The surface this nanobody covered was mostly helical, with greasy side chains lying among charged ones and a few loop residues alongside. It belonged to a bacterial DUF1840 domain-containing protein.

Here is the target: MLVTFSCDVYPNTTYFGDIAQTLLKMMGKRGNVPGAILAKDVPIALEQLQSALEKQKTQSSVNSDDETDAGQKHWKEKPVPLAHRALPLIELLTAAAKANCNVMWDRN

And here is the starting nanobody: QVQLVETGGGLVQPGGSLRLSCAASGFTFGIYIMGWARQVPGKGLEWVSYILDPRFIEYQSSVKGRFTISRDNAKSTVYLQMNSLKPEDTAVYYCARARLIRENGQVVPEIKYWGQGTQVTVSS

Backbone model:
């Protein structure tokens, strides 16, 4: 399942449904699809997402520093941090906040 | 924890140029709005410019066209290129991490963290 985030002032951003639901919960939402954030609440949702990403990065960084994943994979892969994967959504939320417009998401 | 260190200030003649740099550490640099604020002598703190990414850049009207903000996420650094400097640009310049808030029906940057500042003096 793919979930697309949209607003009137920025290109749409699409995620796999499990990642989309994770990001929605970090924004303080229940993760229901479809859904919306009113323009007045977009700055708060953005701040909640950023705060939650910092918290998860700290937890993930500790696990990654243990170097225990080497036994699970044949190659040293660098997983893409959730914060980096969230950048398009952060950009969309920031543009929507500045323009005072709603943000919506729905199944693709 | 959050650290912001400004460099590049100095004394310059009117019409001159300076480039300010800000080294950031202690947080996930790339997901936050970064910017510059300044404190003009005898006045309060005012924002100058802020950036999230190349498509999201804002300038105070008095500096638009003369100042250019940029960032390098790989180096956790934000820059302010200041051209055509005027005596009224004389101030302490602070690097800042900001968030957008709603104030009086408008969305404005609120400074969460700032450094110790770097002095810019524009004088003959």
């Amino acid at each position: 399942m793919l979930v697309t985030f949209s607003c009137d002032v920025y290109p749409n951003t699409t995620y796999f449904g499990d990642i989309a639901q994770t990001l929605l919960k970090m924004m303080g939402k229940r993760g229901n699809v479809p859904g919306a954030i009113l323009a007045k609440d977009v700055p708060i949702a953005l701040e909640q997402l950023q705060s939650a990403l910092e918290k998860q990065k700290t937890q993930s960084s500790v696990n990654s520093d243990d170097e225990t994943d080497a036994g699970q994979k044949h190659w040293k892969e660098k997983p893409v941090p959730l914060a980096h994967r969230a950048l398009p959504l952060i950009e969309l939320l920031t543009a929507a906040a500045k323009a005072n417009c709603n943000v919506m998401w729905d199944r693709n | 924890q959050v650290q912001l260190v400004e460099t590049g200030g100095g004394l310059v003649q009117p019409g001159g140029s300076l480039r300010l740099s800000c080294a950031a550490s202690g947080f996930t640099f790339g997901i936050y709005i970064m910017g510059w604020a300044r404190q003009v002598p005898g006045k309060g703190l005012e924002w100058v410019s802020y950036i999230l990414d190349p498509r999201f850049i804002e300038y105070q009207s008095s500096v638009k066209g003369r100042f250019t903000i940029s960032r390098d996420n790989a180096k956790s650094t934000v820059y302010l290129q200041m051209n055509s400097l005027k005596p009224e640009d004389t101030a302490v310049y602070y690097c800042a991490r900001a968030r957008l808030i709603r104030e009086n029906g408008q969305v404005v940057p609120e400074i969460k963290y700032w450094g110790q500042g770097t002095q810019v003096t524009v004088s003959s």

All structures and binding effects were computed, and none was measured. Numbering runs sequentially along each chain, without an antibody scheme.

At the outset, CDR1 lay around the target's Q50, E54 and I90, CDR2 around its Y10, E91 and T94, and CDR3 reached its E47 and A97. Each round edited the best nanobody so far, which we'll call the template.

Round one tried G30I in CDR1, where the glycine only grazed the target's L87. Once G30I was in the sequence, predicted affinity was higher, and this became the template. The isoleucine rested against target H84, although binder I31 lost its contact with L87. The gain probably came from covering surface that glycine, having no side chain, could not reach.

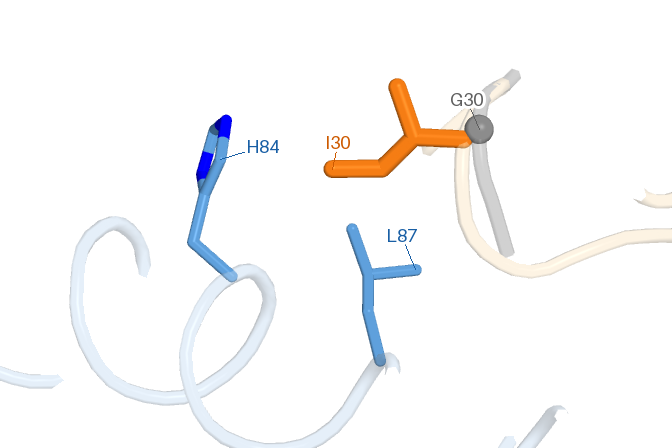
G30I beside target H84 and L87, with the old residue in gray, the new side chain in orange and target residues in blue. Dashes in these pictures mark polar contacts in a single prediction; some don't hold up in repeat predictions, and the text doesn't count them.

Round two moved to CDR2 with F56V, replacing a ring that lay against target T94 and K98. When F56V was modeled, the complex was greatly destabilized. Valine only brushed target T94 and A95, so it was probably too short for the site. A new hydrogen bond from binder D53 to target Y10 did not compensate.

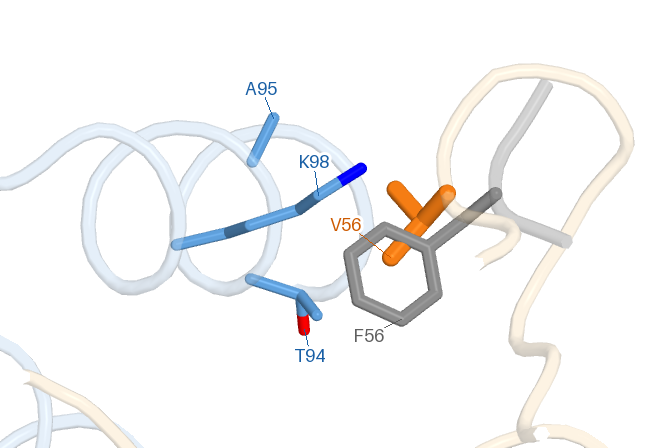
F56V with target T94, A95 and K98.

Round three replaced the same ring through F56L. Were it adopted, the target was expected to be held about equally tightly, so the template stood. Leucine reached target Y10, E91, T94 and A95. Being a carbon longer than valine, it apparently filled enough space to stand in for phenylalanine.

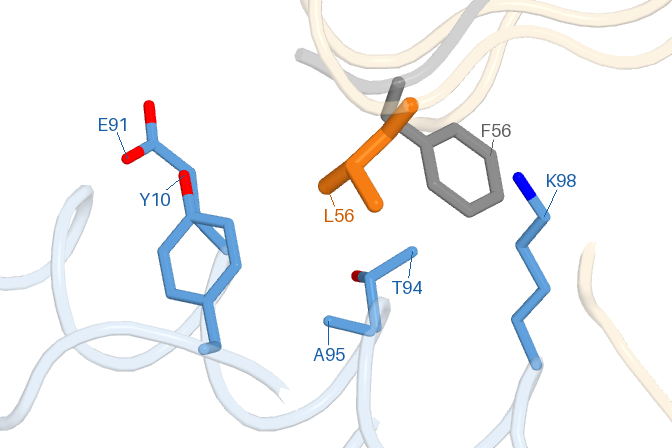
F56L among target Y10, E91, T94, A95 and K98.

Round four tried P109A, at a CDR3 proline with no lasting target contact. The variant was predicted to bind about as well as the template and was set aside. Alanine made no steady contact either, and the loop seemed not to need proline's rigidity.

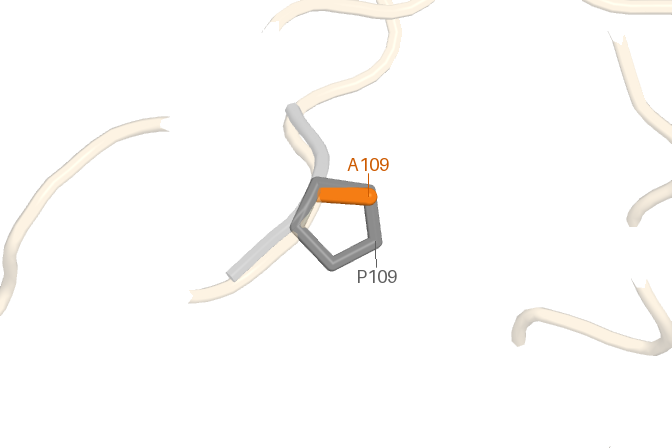
P109A, with no target residue near enough to draw.

Round five brought R102F in CDR3. The arginine lay against target K40 and hydrogen-bonded to target N100 and the backbone of A39. Predicted binding after R102F was about the same, and the template stayed. Phenylalanine kept only the K40 contact, suggesting that those hydrogen bonds added little overall.

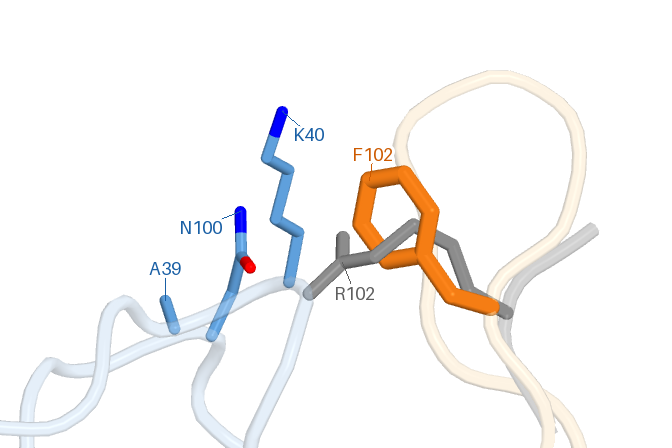
R102F near target A39, K40 and N100.

Round six combined F56L, R102F and I111M. The old ring touched target T94 and K98, the arginine touched target A39, K40 and N100, and I111 in CDR3 had no steady partner. Once all three edits were in, computed affinity was higher, and all were carried forward.

L56 again met target Y10, E91, T94 and A95, F102 leaned on target N100, and M111 still lacked a partner. Nearby, binder R55 gained a hydrogen bond to target Y10 and a salt bridge to E91, while the backbone of binder I57 bonded to target K98. Two edits had been neutral alone and I111M was never isolated, so we cannot credit any one of them.

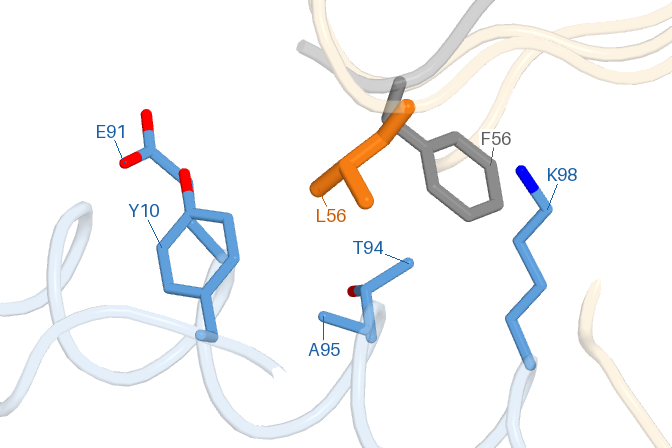
F56L, one of the three edits, with target Y10, E91, T94, A95 and K98.

Round seven tried D53N in CDR2, where the aspartate sat close to another negative charge, target E91. When D53N was modeled, the complex was stabilized, and the edit joined the template. Asparagine hydrogen-bonded to target Y10 and E91, while binder R55 gave up its polar bonds to both. An amide has nearly the shape of the acid without its charge, so it likely turned a repulsion into a useful pairing.

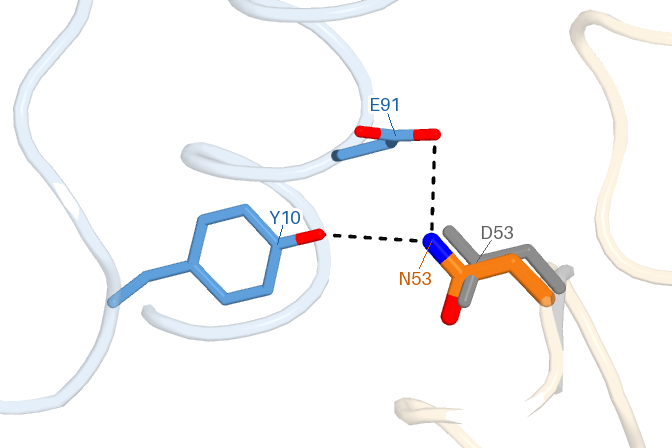
D53N beside target Y10 and E91.

Round eight combined I30G, P54G and L56F. The isoleucine touched target H84, the CDR2 proline had no steady contact, and the leucine met target Y10, E91, T94 and A95. Were these adopted, the target was expected to be held far more weakly. G30 merely skimmed target L87, and although F56 kept leucine's partners, binder N53 lost its bond to target Y10. Lost packing, a looser loop and the bulkier ring could each have contributed.

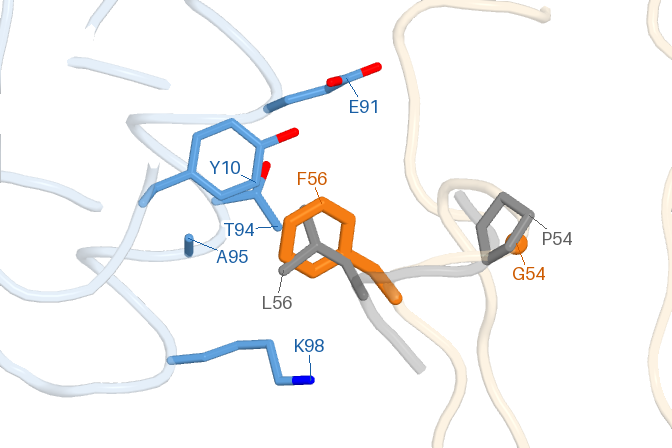
L56F and P54G with target Y10, E91, T94, A95 and K98.

Round nine tried R55L in CDR2, where arginine rested on target Y10 and P11. The variant was predicted to bind about as well as the template, which stayed in place. Leucine found no lasting contact, so the arginine's packing was probably dispensable.

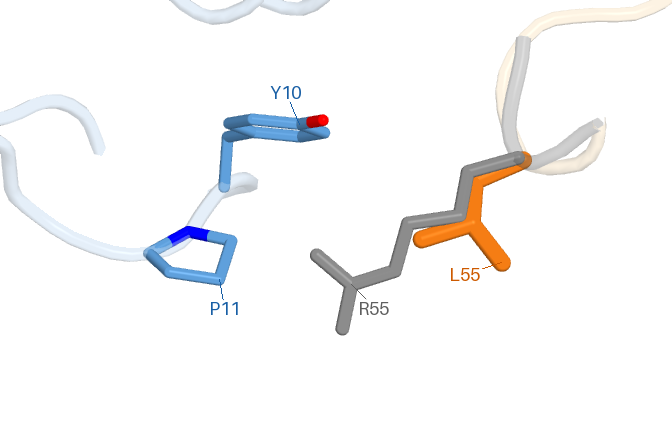
R55L near target Y10 and P11.

Round ten took L56F alone, changing the leucine among target Y10, E91, T94 and A95. Computed binding after L56F was much weaker. The ring kept all but T94, while binder L52 lost target I90 and binder N53 lost its bond to Y10. Why had these two side chains been equivalent in round three? That template lacked N53, among other differences, and the ring may have become costly once it could disturb the asparagine.

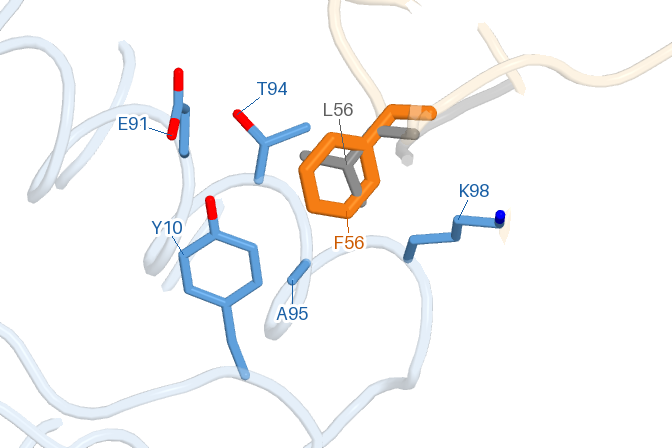
L56F among target Y10, E91, T94, A95 and K98.

Round eleven changed that same leucine with L56H. Once histidine was in the sequence, predicted affinity was far lower. It kept leucine's partners and even bonded to the backbone of target E91, but binder N53 again lost its bond to target Y10, and binder I33 came off target T94. Here too, a ring seemed to unsettle its neighbors.

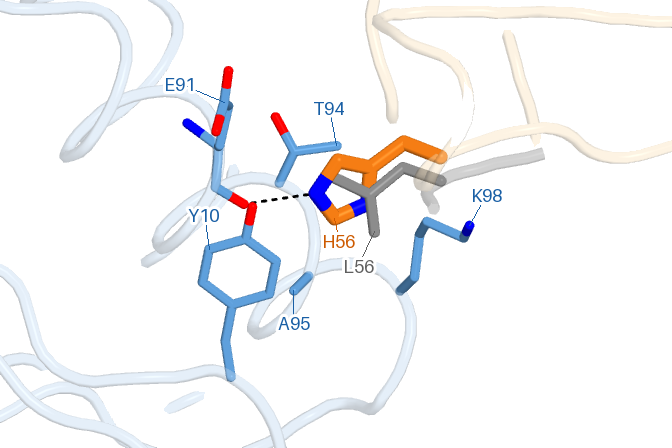
L56H among target Y10, E91, T94, A95 and K98.

Round twelve tried K112L, at a CDR3 lysine without a steady partner. When it was modeled, the complex was essentially unaffected, and the edit was dropped. Leucine found no partner either, so this charge probably mattered little.

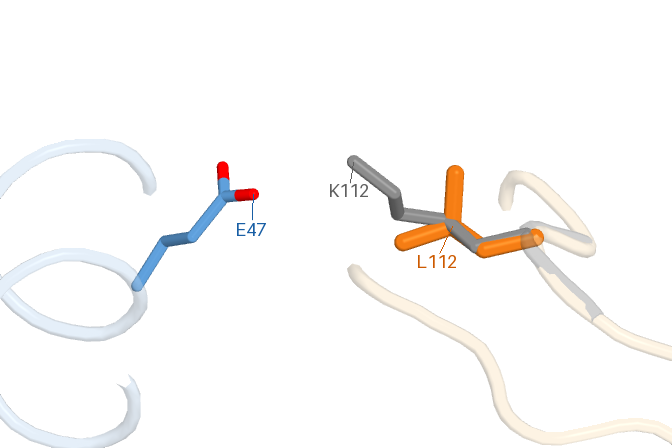
K112L with target E47.

Round thirteen brought L100D in CDR3, where leucine lay against target A97 and K98. Were it adopted, the target was expected to be held far more weakly. The variant could not be placed reliably on the target, so we have no new contacts to read. Plausibly, putting a charge against nonpolar surface cost more than the nearby lysine could repay.

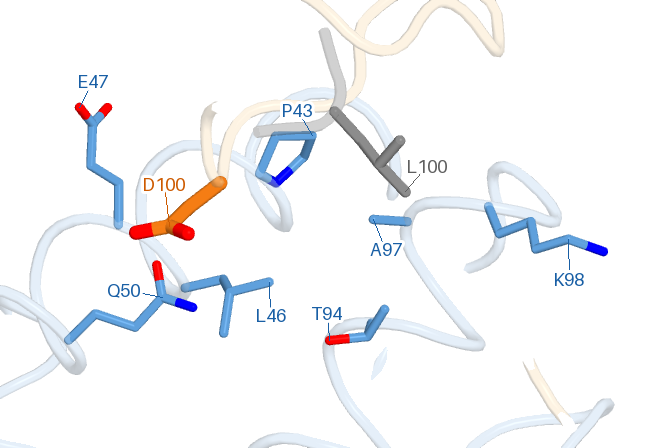
L100D laid onto the earlier design's pose, with target residues including E47, T94, A97 and K98.

Round fourteen combined Y32I, N53K and E58Y. In CDR1, Y32 touched target Q50 and bonded to E54. In CDR2, N53 bonded to target Y10 and E91, and E58 formed a salt bridge with target K98. The variant was predicted to bind much less tightly than the template. I32 scarcely reached tyrosine's partners, K53 traded the amide's bonds for a salt bridge to E91, and Y58 touched K98 without pairing charges. Any of these losses might have outweighed the gains.

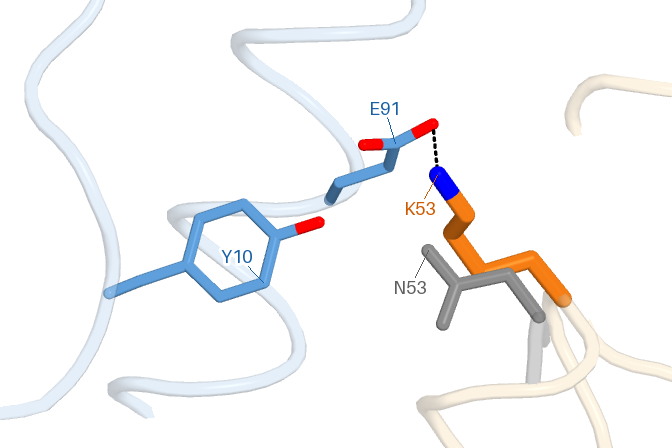
N53K, one of the three edits, beside target Y10 and E91.

Round fifteen tried I31H in CDR1, where isoleucine nestled among target Q50, L53, A83 and I90. Predicted binding after I31H was weaker. Histidine added a hydrogen bond to the backbone of A83, but binder I30 lost target H84 and binder L52 lost target I90. A polar ring probably fitted this largely greasy patch poorly.

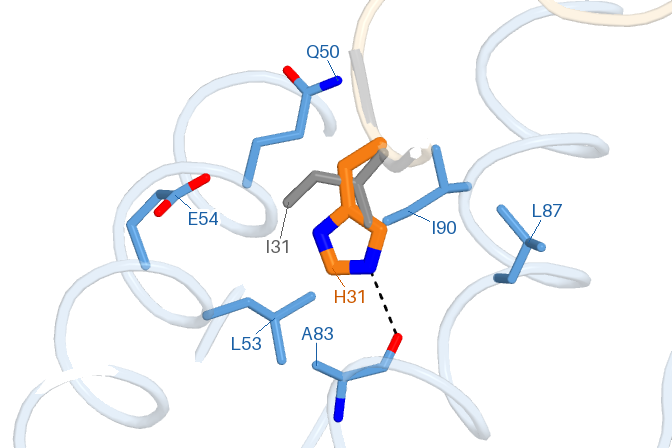
I31H among target Q50, L53, E54, A83, L87 and I90.

Round sixteen replaced the same isoleucine through I31Y. Once tyrosine was in place, computed affinity was lower. It touched target L53, E54, A83 and I90, yet binder I30 and L52 suffered the same losses. That pointed to shape, with either flat ring likely displacing the packing around it.

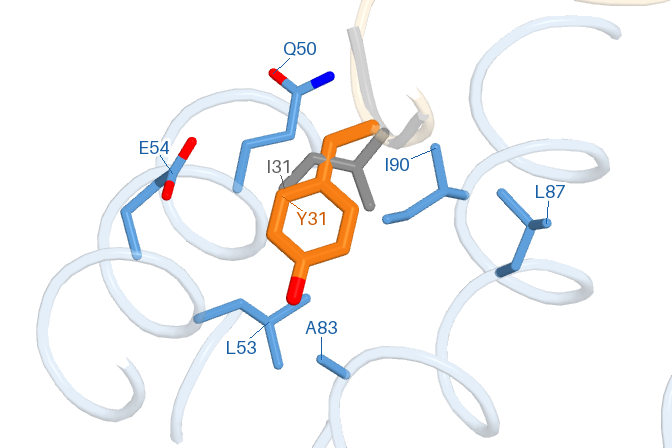
I31Y among target Q50, L53, E54, A83, L87 and I90.

Round seventeen tried Y32F, at the tyrosine that lay on target Q50 and E54 and bonded to the latter. When Y32F was modeled, the complex was about as stable, and the template stood. The ring kept both contacts without the hydrogen bond, so the hydroxyl appeared optional.

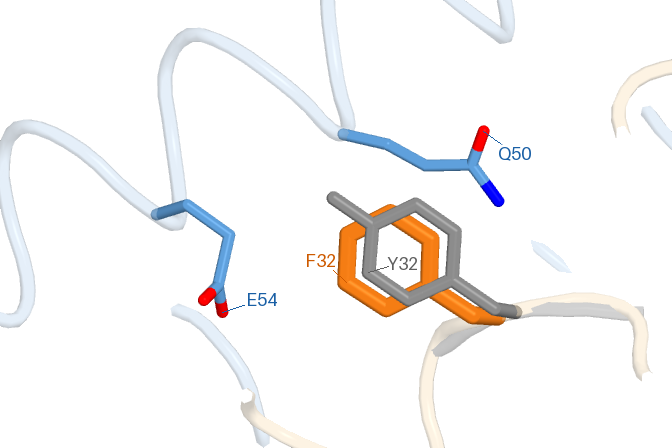
Y32F beside target Q50 and E54.

Round eighteen brought R99N in CDR3, where arginine formed a salt bridge with target E47. Were it adopted, the target was expected to be held about equally tightly, so arginine stayed. Asparagine touched and hydrogen-bonded to E47, which apparently served as well as the charge pair.

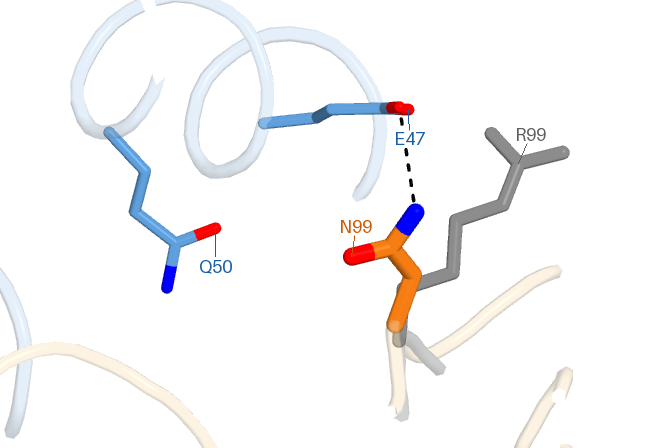
R99N near target E47 and Q50.

The best design overall was therefore the template from round seven, carrying G30I, D53N, F56L, R102F and I111M. It was predicted to bind far better than the starting nanobody, and its interface was modeled with confidence.

Here is its sequence: QVQLVETGGGLVQPGGSLRLSCAASGFTFIIYIMGWARQVPGKGLEWVSYILNPRLIEYQSSVKGRFTISRDNAKSTVYLQMNSLKPEDTAVYYCARARLIFENGQVVPEMKYWGQGTQVTVSS

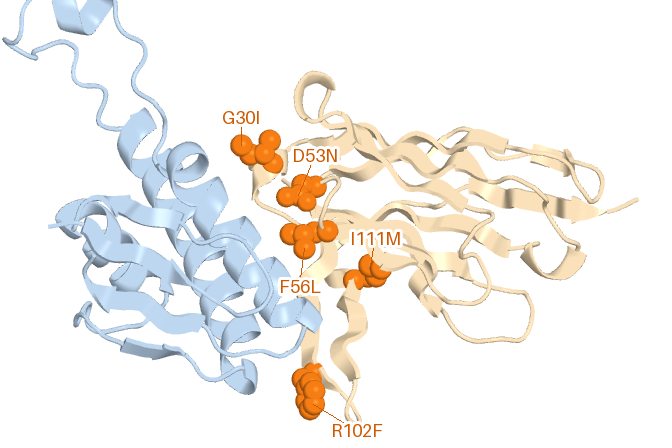
The whole final complex, with the target in pale blue, the binder in pale orange and side chains that differ from the start as orange spheres.

So what did this target want from a binder? In CDR1, the predictions favored isoleucine at 30 against target H84, and isoleucine at 31 against target L53, A83 and I90. At 32, either tyrosine or phenylalanine served over target Q50 and E54. In CDR2, they favored a neutral amide at 53, bonding to target Y10 and E91, together with leucine at 56. In CDR3, they favored keeping leucine at 100 against target A97 and K98. Binder positions 55, 99, 102, 109 and 112 each tolerated the one substitution tried.

The choices they disfavored were an acid at 53 or 100, histidine or tyrosine at 31, a side chain as short as valine at 56, and a ring at 56 once the binder's N53 was in place.